Fitting a helical minibinder to a mixed aromatic and charged surface

The chemical problem at this site was one of mixed demands. The target, an oxidized purine nucleoside triphosphate hydrolase from Elateroidea, presented aromatic rings, charged side chains and loop backbone close together. Covering a ring pays by excluding water, whereas covering a polar group costs energy unless it finds a new partner. A binder had to manage both.

The target sequence: MHTTHYTLIFIKTQNHVLLGYKKRGFGQQKWNGFGGKLEENETISEGAIRELFEESNLVVEKQHLHYMGVVTYDDDVHRRIVYIFSASQVEGDLKESDEMRPQWFEFENIPYHNMWPDSQFWLPLVLNDHHLQARFTYNDYKIYKYNVEQLDVIPDLIHVEA

The starting minibinder, 90 residues long: MSEEEKEPRKWMAFRLLDLLADLAEEAGNKELEKRAKRFTDLIDEGKVDVSKNQEKYEKLKKKAHKYFKKPDDELAEELKELIKELVEAQ

In silico complex, binder last:
Amino acid sequence: MHTTHYTLIFIKTQNHVLLGYKKRGFGQQKWNGFGGKLEENETISEGAIRELFEESNLVVEKQHLHYMGVVTYDDDVHRRIVYIFSASQVEGDLKESDEMRPQWFEFENIPYHNMWPDSQFWLPLVLNDHHLQARFTYNDYKIYKYNVEQLDVIPDLIHVEA
Amino acid sequence: MSEEEKEPRKWMAFRLLDLLADLAEEAGNKELEKRAKRFTDLIDEGKVDVSKNQEKYEKLKKKAHKYFKKPDDELAEELKELIKELVEAQ
Repeated sequence: MHTTHYTLIFIKTQNHVLLGYKKRGFGQQKWNGFGGKLEENETISEGAIRELFEESNLVVEKQHLHYMGVVTYDDDVHRRIVYIFSASQVEGDLKESDEMRPQWFEFENIPYHNMWPDSQFWLPLVLNDHHLQARFTYNDYKIYKYNVEQLDVIPDLIHVEA
Repeated sequence: MSEEEKEPRKWMAFRLLDLLADLAEEAGNKELEKRAKRFTDLIDEGKVDVSKNQEKYEKLKKKAHKYFKKPDDELAEELKELIKELVEAQ
């Protein structure tokens, strides 16, 4: 089974989250956090920070980047592991890019109908500052089963990355 | 076809081609990797619509799944040819 690693950051306040409208490529015409495929010569945290900057022009310091947990997507040939982060303290001027159009949403106005269908099951945990572990299993390109758990204790990223 | 139906098909194609490119790279098949990535770009740019040649696209999917389970050079050559035909049919 082939495994691919991704990062995903949600920039948030107490009642708003910053999402990006994906303008092209995988996930186009959907809102999501900022992130992408992990590269070979970086840590998971470094990949998350790099992708945030590339997609939004925002800079997050590692000390302000909070690891929230993991969402895993499995099918019979491929596992996609998405490391979920949140941050409330960022620097820089938010910019629209060729790939993403950013917009702030109040939590109650999050456009779940225009996000990946699984987002509604786990994103609320992230927004309420809970840690999570989730797994979505595909059968023939459809979600066959899933499990979403709130975690009391989250592993240190150093142990996960080792 | 509805927007909901078109979106899942395009999304599924991107997932298929992304995995194909990754496995081709791991197998050292630079040409297959390049063709898979280029095909993704053409679909993304609207220059190729996989729904307009559904029979051939289904054949690509079946061959790709065989390659995913066990990469080999013969399947790689068939995949390169199928991608070429799908691009040229547009």

Every structure and outcome here came from prediction, and none from an experiment. Each variant was built on the best design so far, the template, and compared with it. At the outset, binder helix 1 ran along the site, with further contacts from helices 2 and 3.

1. We begin with a pair of mutations in helix 1, R15A and L19Y. Computed binding went down sharply. Binder R15 had rested on target F26 and formed a salt bridge with target D75, though close to the like charge of target R80. Binder L19 had lain against target H2 and H78. The variant could not be placed with confidence, so neither the shortened side chain nor the added ring could be singled out.

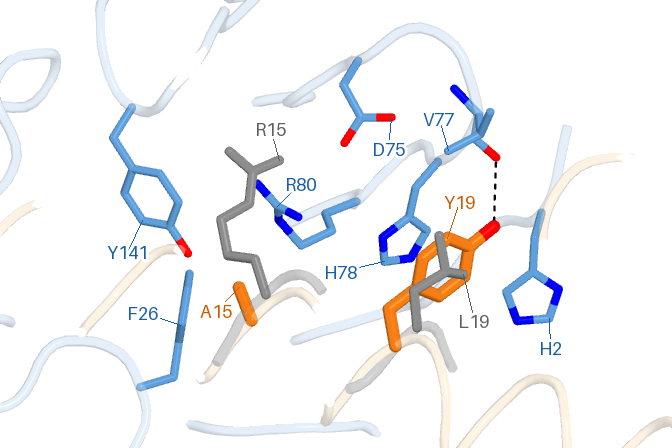
R15A and L19Y near target H2, F26, D75, H78 and R80, with old side chains in gray, new ones in orange and target residues in blue. Throughout, dashed lines are the polar contacts of just the one model drawn; the text goes by what most predictions agree on, which may be fewer bonds.

2. With F14I, also in helix 1, computed binding went down. The binder's phenylalanine had covered target G25 and F26, and the isoleucine variant gave no reliable pose. Both side chains are hydrophobic, but a flat ring may lie over glycine backbone and a neighboring aromatic in a way that a branched chain cannot.

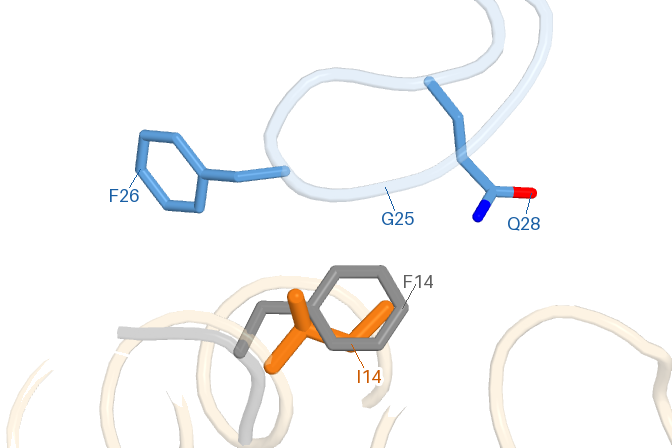
F14I with target G25, F26 and Q28.

3. E45R in helix 2 came together with K69M in helix 3, and computed binding dropped. Binder position 45 had no consistent contact with the target either way. Binder K69 had leaned on target V77, which methionine only grazed. That weaker contact might have mattered, but so might the charge reversal at 45.

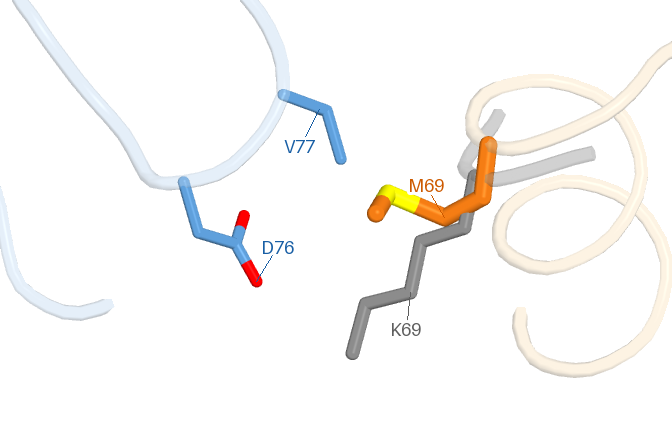
K69M with target D76 and V77.

4. D22H, in helix 1, sent computed binding far down. Binder D22 had made a salt bridge with target K37, and with histidine there the complex was too uncertain to read. A larger, mostly neutral ring would be a poor substitute for a carboxylate facing lysine, which suggested that the charge pair mattered.

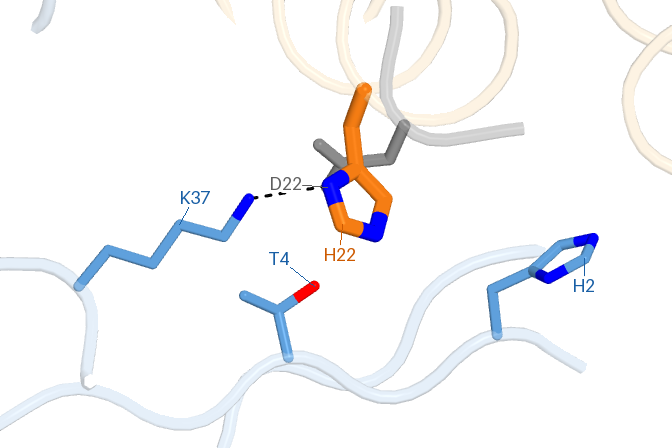
D22H with target H2, T4 and K37.

5. The helix 1 pair R15G and L16Y left computed binding about level. Glycine gave up the binder's salt bridge to target D75 and scarcely reached target F26, while binder position 16 had no lasting contact as leucine or tyrosine. Arginine therefore looked dispensable at 15, perhaps because repulsion from target R80 offset its benefits. In hindsight this cast suspicion on L19Y in variant 1, without proving the case. The starting design was still the template.

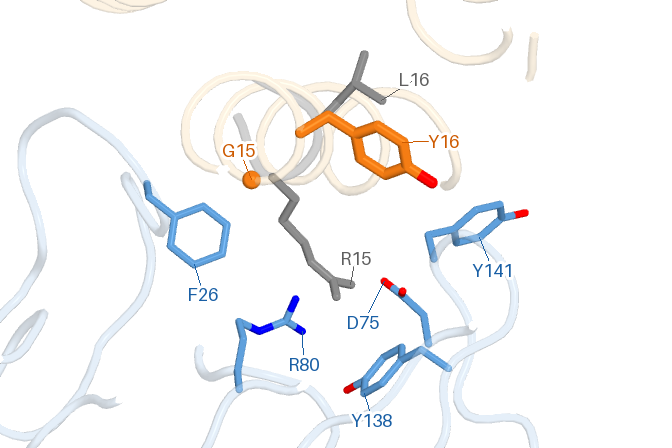
R15G and L16Y with target F26, D75, R80, Y138 and Y141.

6. For W11D, in helix 1, computed binding went up by a wide margin. The binder's tryptophan had sat against target F26 and W116. Aspartate kept contact with both and added a hydrogen bond to the backbone of target G27. Elsewhere, binder R15 came against target Y141 and lost its bridge to target D75, and binder K10 lost its hydrogen bond to target Q28. A spot lined with rings might seem to call for another ring, but it also offered a backbone NH, which a short carboxylate could plausibly reach. W11D was carried forward in the new template.

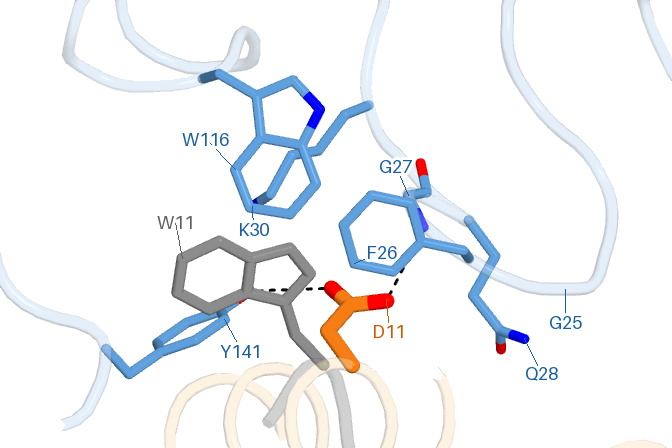
W11D with target G25, F26, G27, Q28, K30, W116 and Y141.

7. When D11S and L23E were combined in helix 1, computed binding went down steeply. No dependable pose remained. Serine removed the carboxylate that had bonded to target G27, and glutamate put a charge where binder L23 had covered target H2. Either could have been costly, and the variant did not separate them.

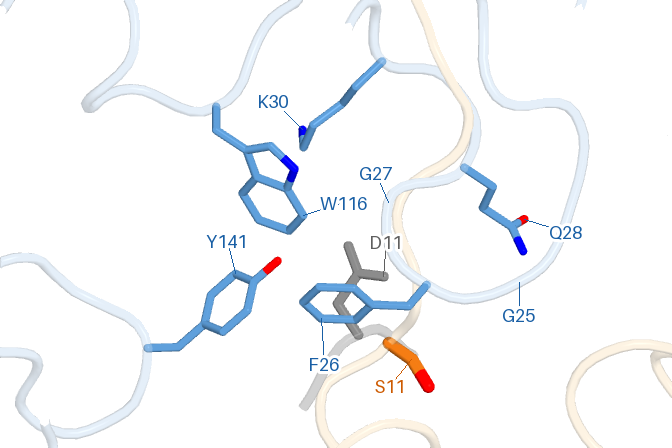
D11S, with the variant laid onto the earlier design's pose, beside target F26, G27, K30 and W116.

8. Computed binding went down with E26N, farther along helix 1. In the template, binder E26 only brushed target H2, and asparagine did the same, although binder R15 lost its contact with target Y141. The local contacts did not explain the decline. Asparagine's weaker preference for helices was one possibility.

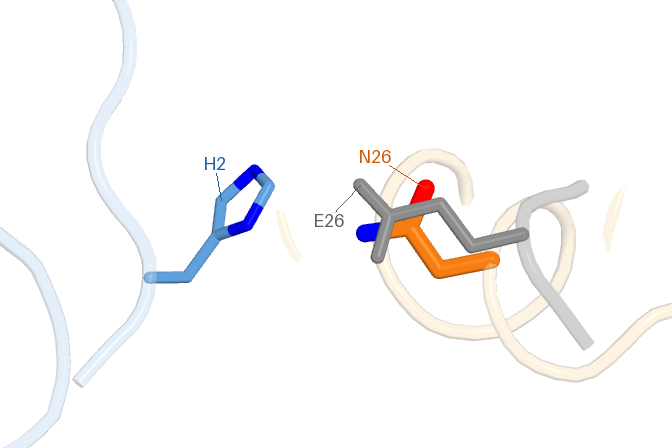
E26N with target H2.

9. P8K, early in helix 1, made no real difference to computed binding. The binder's proline had no regular partner on the target, whereas lysine reached target Y141. Position 8 was thus within range of the surface, but this added contact brought no evident benefit, and proline stayed.

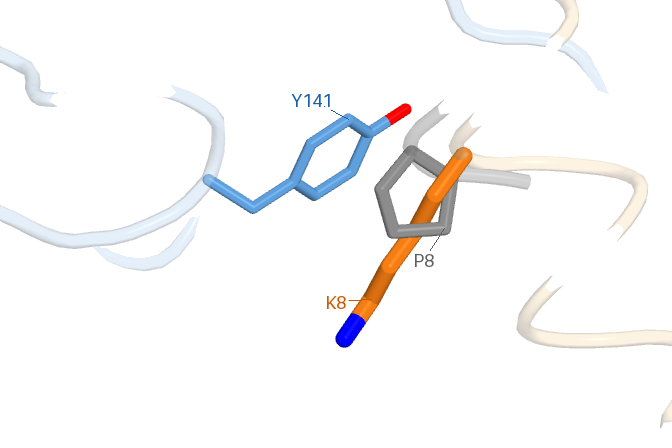
P8K with target Y141.

10. Computed binding held steady with E3Q, near the binder's N terminus. Glutamate had made no persistent contact, and glutamine just skimmed target I143 and Y146, while binder P8 settled against target K30. Such peripheral contacts apparently contributed little, and the mutation was not kept.

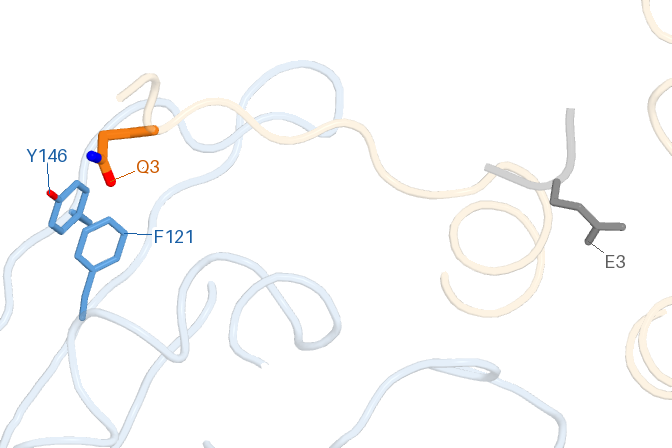
E3Q, with the old binder laid onto the new pose, beside target F121 and Y146.

11. L19V, in helix 1, brought computed binding down heavily. Valine still touched target H2 and H78, as leucine had, but the surroundings changed. Binder M12 met target D140, and binder D22 gained contact and a hydrogen bond with target H2. Meanwhile binder R15 left target Y141, and binder H65 in helix 3 lost both its hydrogen bond to target D76 and its contact with target V77. The shorter, beta-branched side chain may have changed how the whole binder sat, so keeping the same neighbors did not mean keeping the same fit.

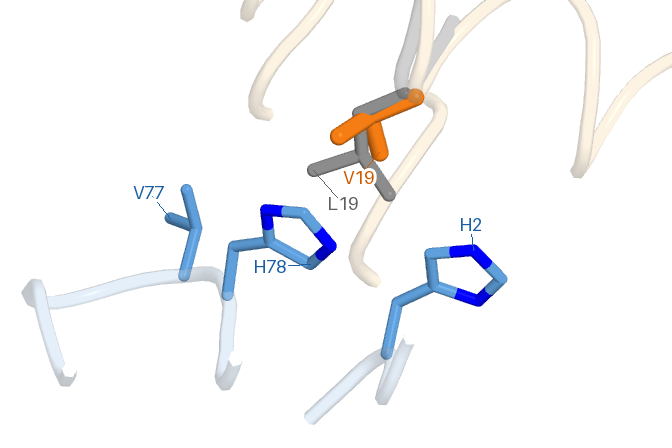
L19V with target H2, V77 and H78.

12. P8R and R15L were introduced together in helix 1, and computed binding went up. Binder R8 formed a salt bridge with target D140 and lay along target Y141, where proline had offered nothing steady. Binder L15 gave up arginine's contact with Y141 but stayed against target F26 and R80, now without a like charge beside R80. Binder D11 also gained a salt bridge to target K30. A new charge pair and relief of repulsion were both plausible causes, and neither mutation was tested alone. Both joined W11D in the template.

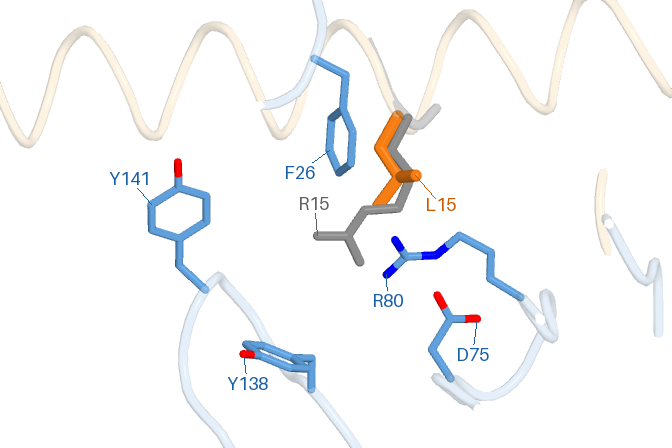
R15L with target F26, D75, R80, Y138 and Y141.

13. A large fall in computed binding followed D11Y with L15Q, both in helix 1. Tyrosine still met target F26, W116 and Y141, but lacked aspartate's salt bridge to target K30 and its hydrogen bonds to target G27 and Y141. Glutamine retained target F26 and lost target R80. The result agreed with variant 6 in favoring a carboxylate over a ring at binder position 11, although L15Q could have shared the blame.

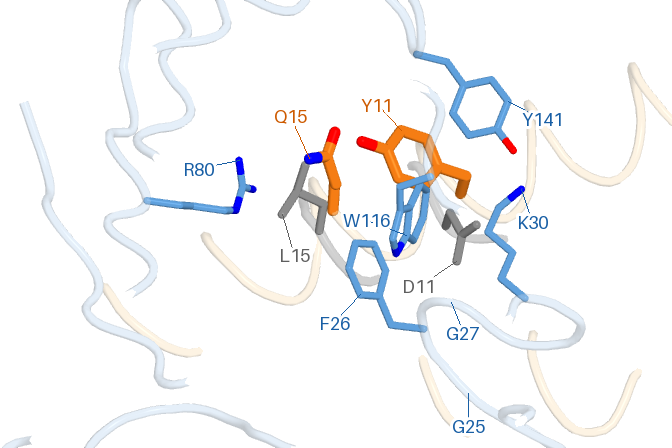
D11Y and L15Q with target F26, G27, K30, R80, W116 and Y141.

14. With E7G in helix 1 and F68Y in helix 3, computed binding was essentially unchanged. Binder E7 had formed a salt bridge with target K30, whereas glycine made only a faint contact with target Y141. Either ring at binder position 68 rested on target V77, and binder E25 came near the like charge of target E40. The E7 bridge seemed expendable, perhaps because binder D11 could also pair with K30, though offsetting effects were possible. Neither mutation was adopted.

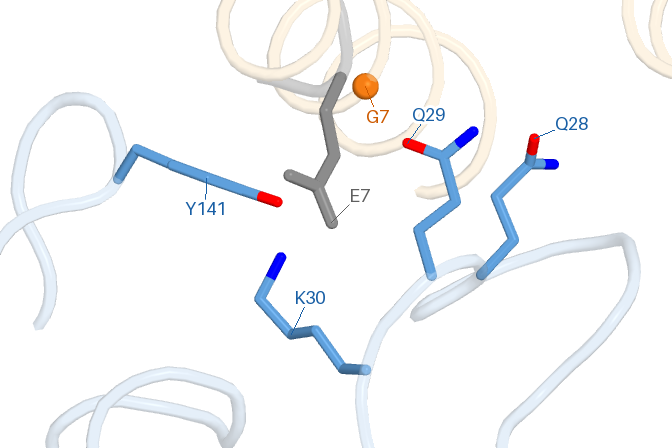
E7G with target Q28, Q29, K30 and Y141.

15. L15F, in helix 1, took computed binding a long way down. Phenylalanine touched target F26 and R80 just as leucine had. However, binder R8 lost both target D140 and Y141, and binder D11 lost its hydrogen bond to Y141. New hydrogen bonds from binder K10 to target Q28 and binder D22 to target H2 evidently did not compensate. Since long, flexible arginine had been accommodated here, the rigid width of the ring may have been what displaced the helix.

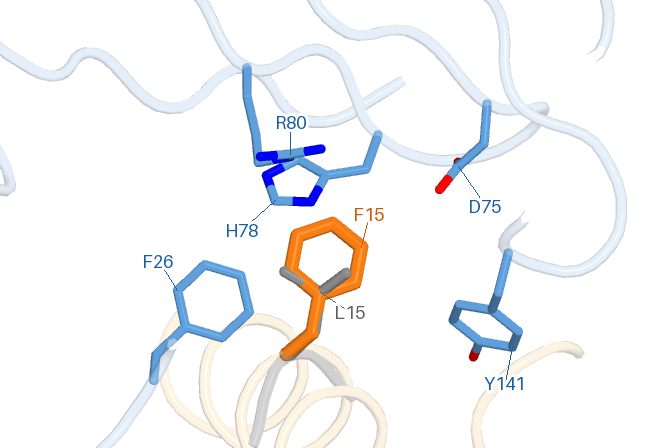
L15F with target F26, D75, H78, R80 and Y141.

The best design was variant 12, carrying P8R, W11D and R15L. Its computed binding was far above that of the start, and its interface was predicted with confidence.

Its sequence: MSEEEKERRKDMAFLLLDLLADLAEEAGNKELEKRAKRFTDLIDEGKVDVSKNQEKYEKLKKKAHKYFKKPDDELAEELKELIKELVEAQ

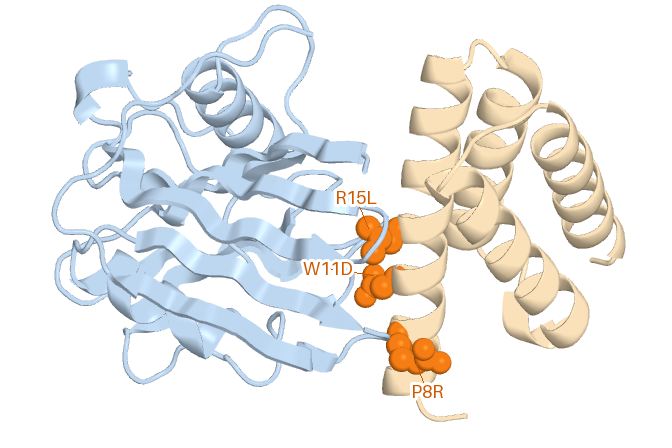
The whole final complex, with the target in pale blue, the binder in pale orange and side chains that differ from the start as orange spheres.

So what did this target want from a binder? The predictions favored a helix 1 that matched polar groups as carefully as it covered rings. The clearest preference was for aspartate at binder position 11, among target F26, W116 and Y141, bonding to the G27 backbone and pairing with K30. They also favored phenylalanine at 14 over target G25 and F26, leucine at 19 against target H2 and H78, and aspartate at 22 facing target K37. Arginine at 8, reaching target D140, and leucine at 15, beside target F26 and R80, were favored as a pair.

Other modelled contacts completed the interface, although none was tested alone. Binder M12 met target Y141, D18 paired with target K37, and L23 covered target H2. Binder D44 engaged target R24, G25 and Q28, while H65, F68 and K69 gathered around target D76 and V77.

The predictions argued against large aromatics at binder positions 11 and 15, isoleucine at 14, valine at 19, histidine at 22 and, for less clear reasons, asparagine at 26. They favored side chains whose shape and charge suited their partners while leaving neighboring contacts in place.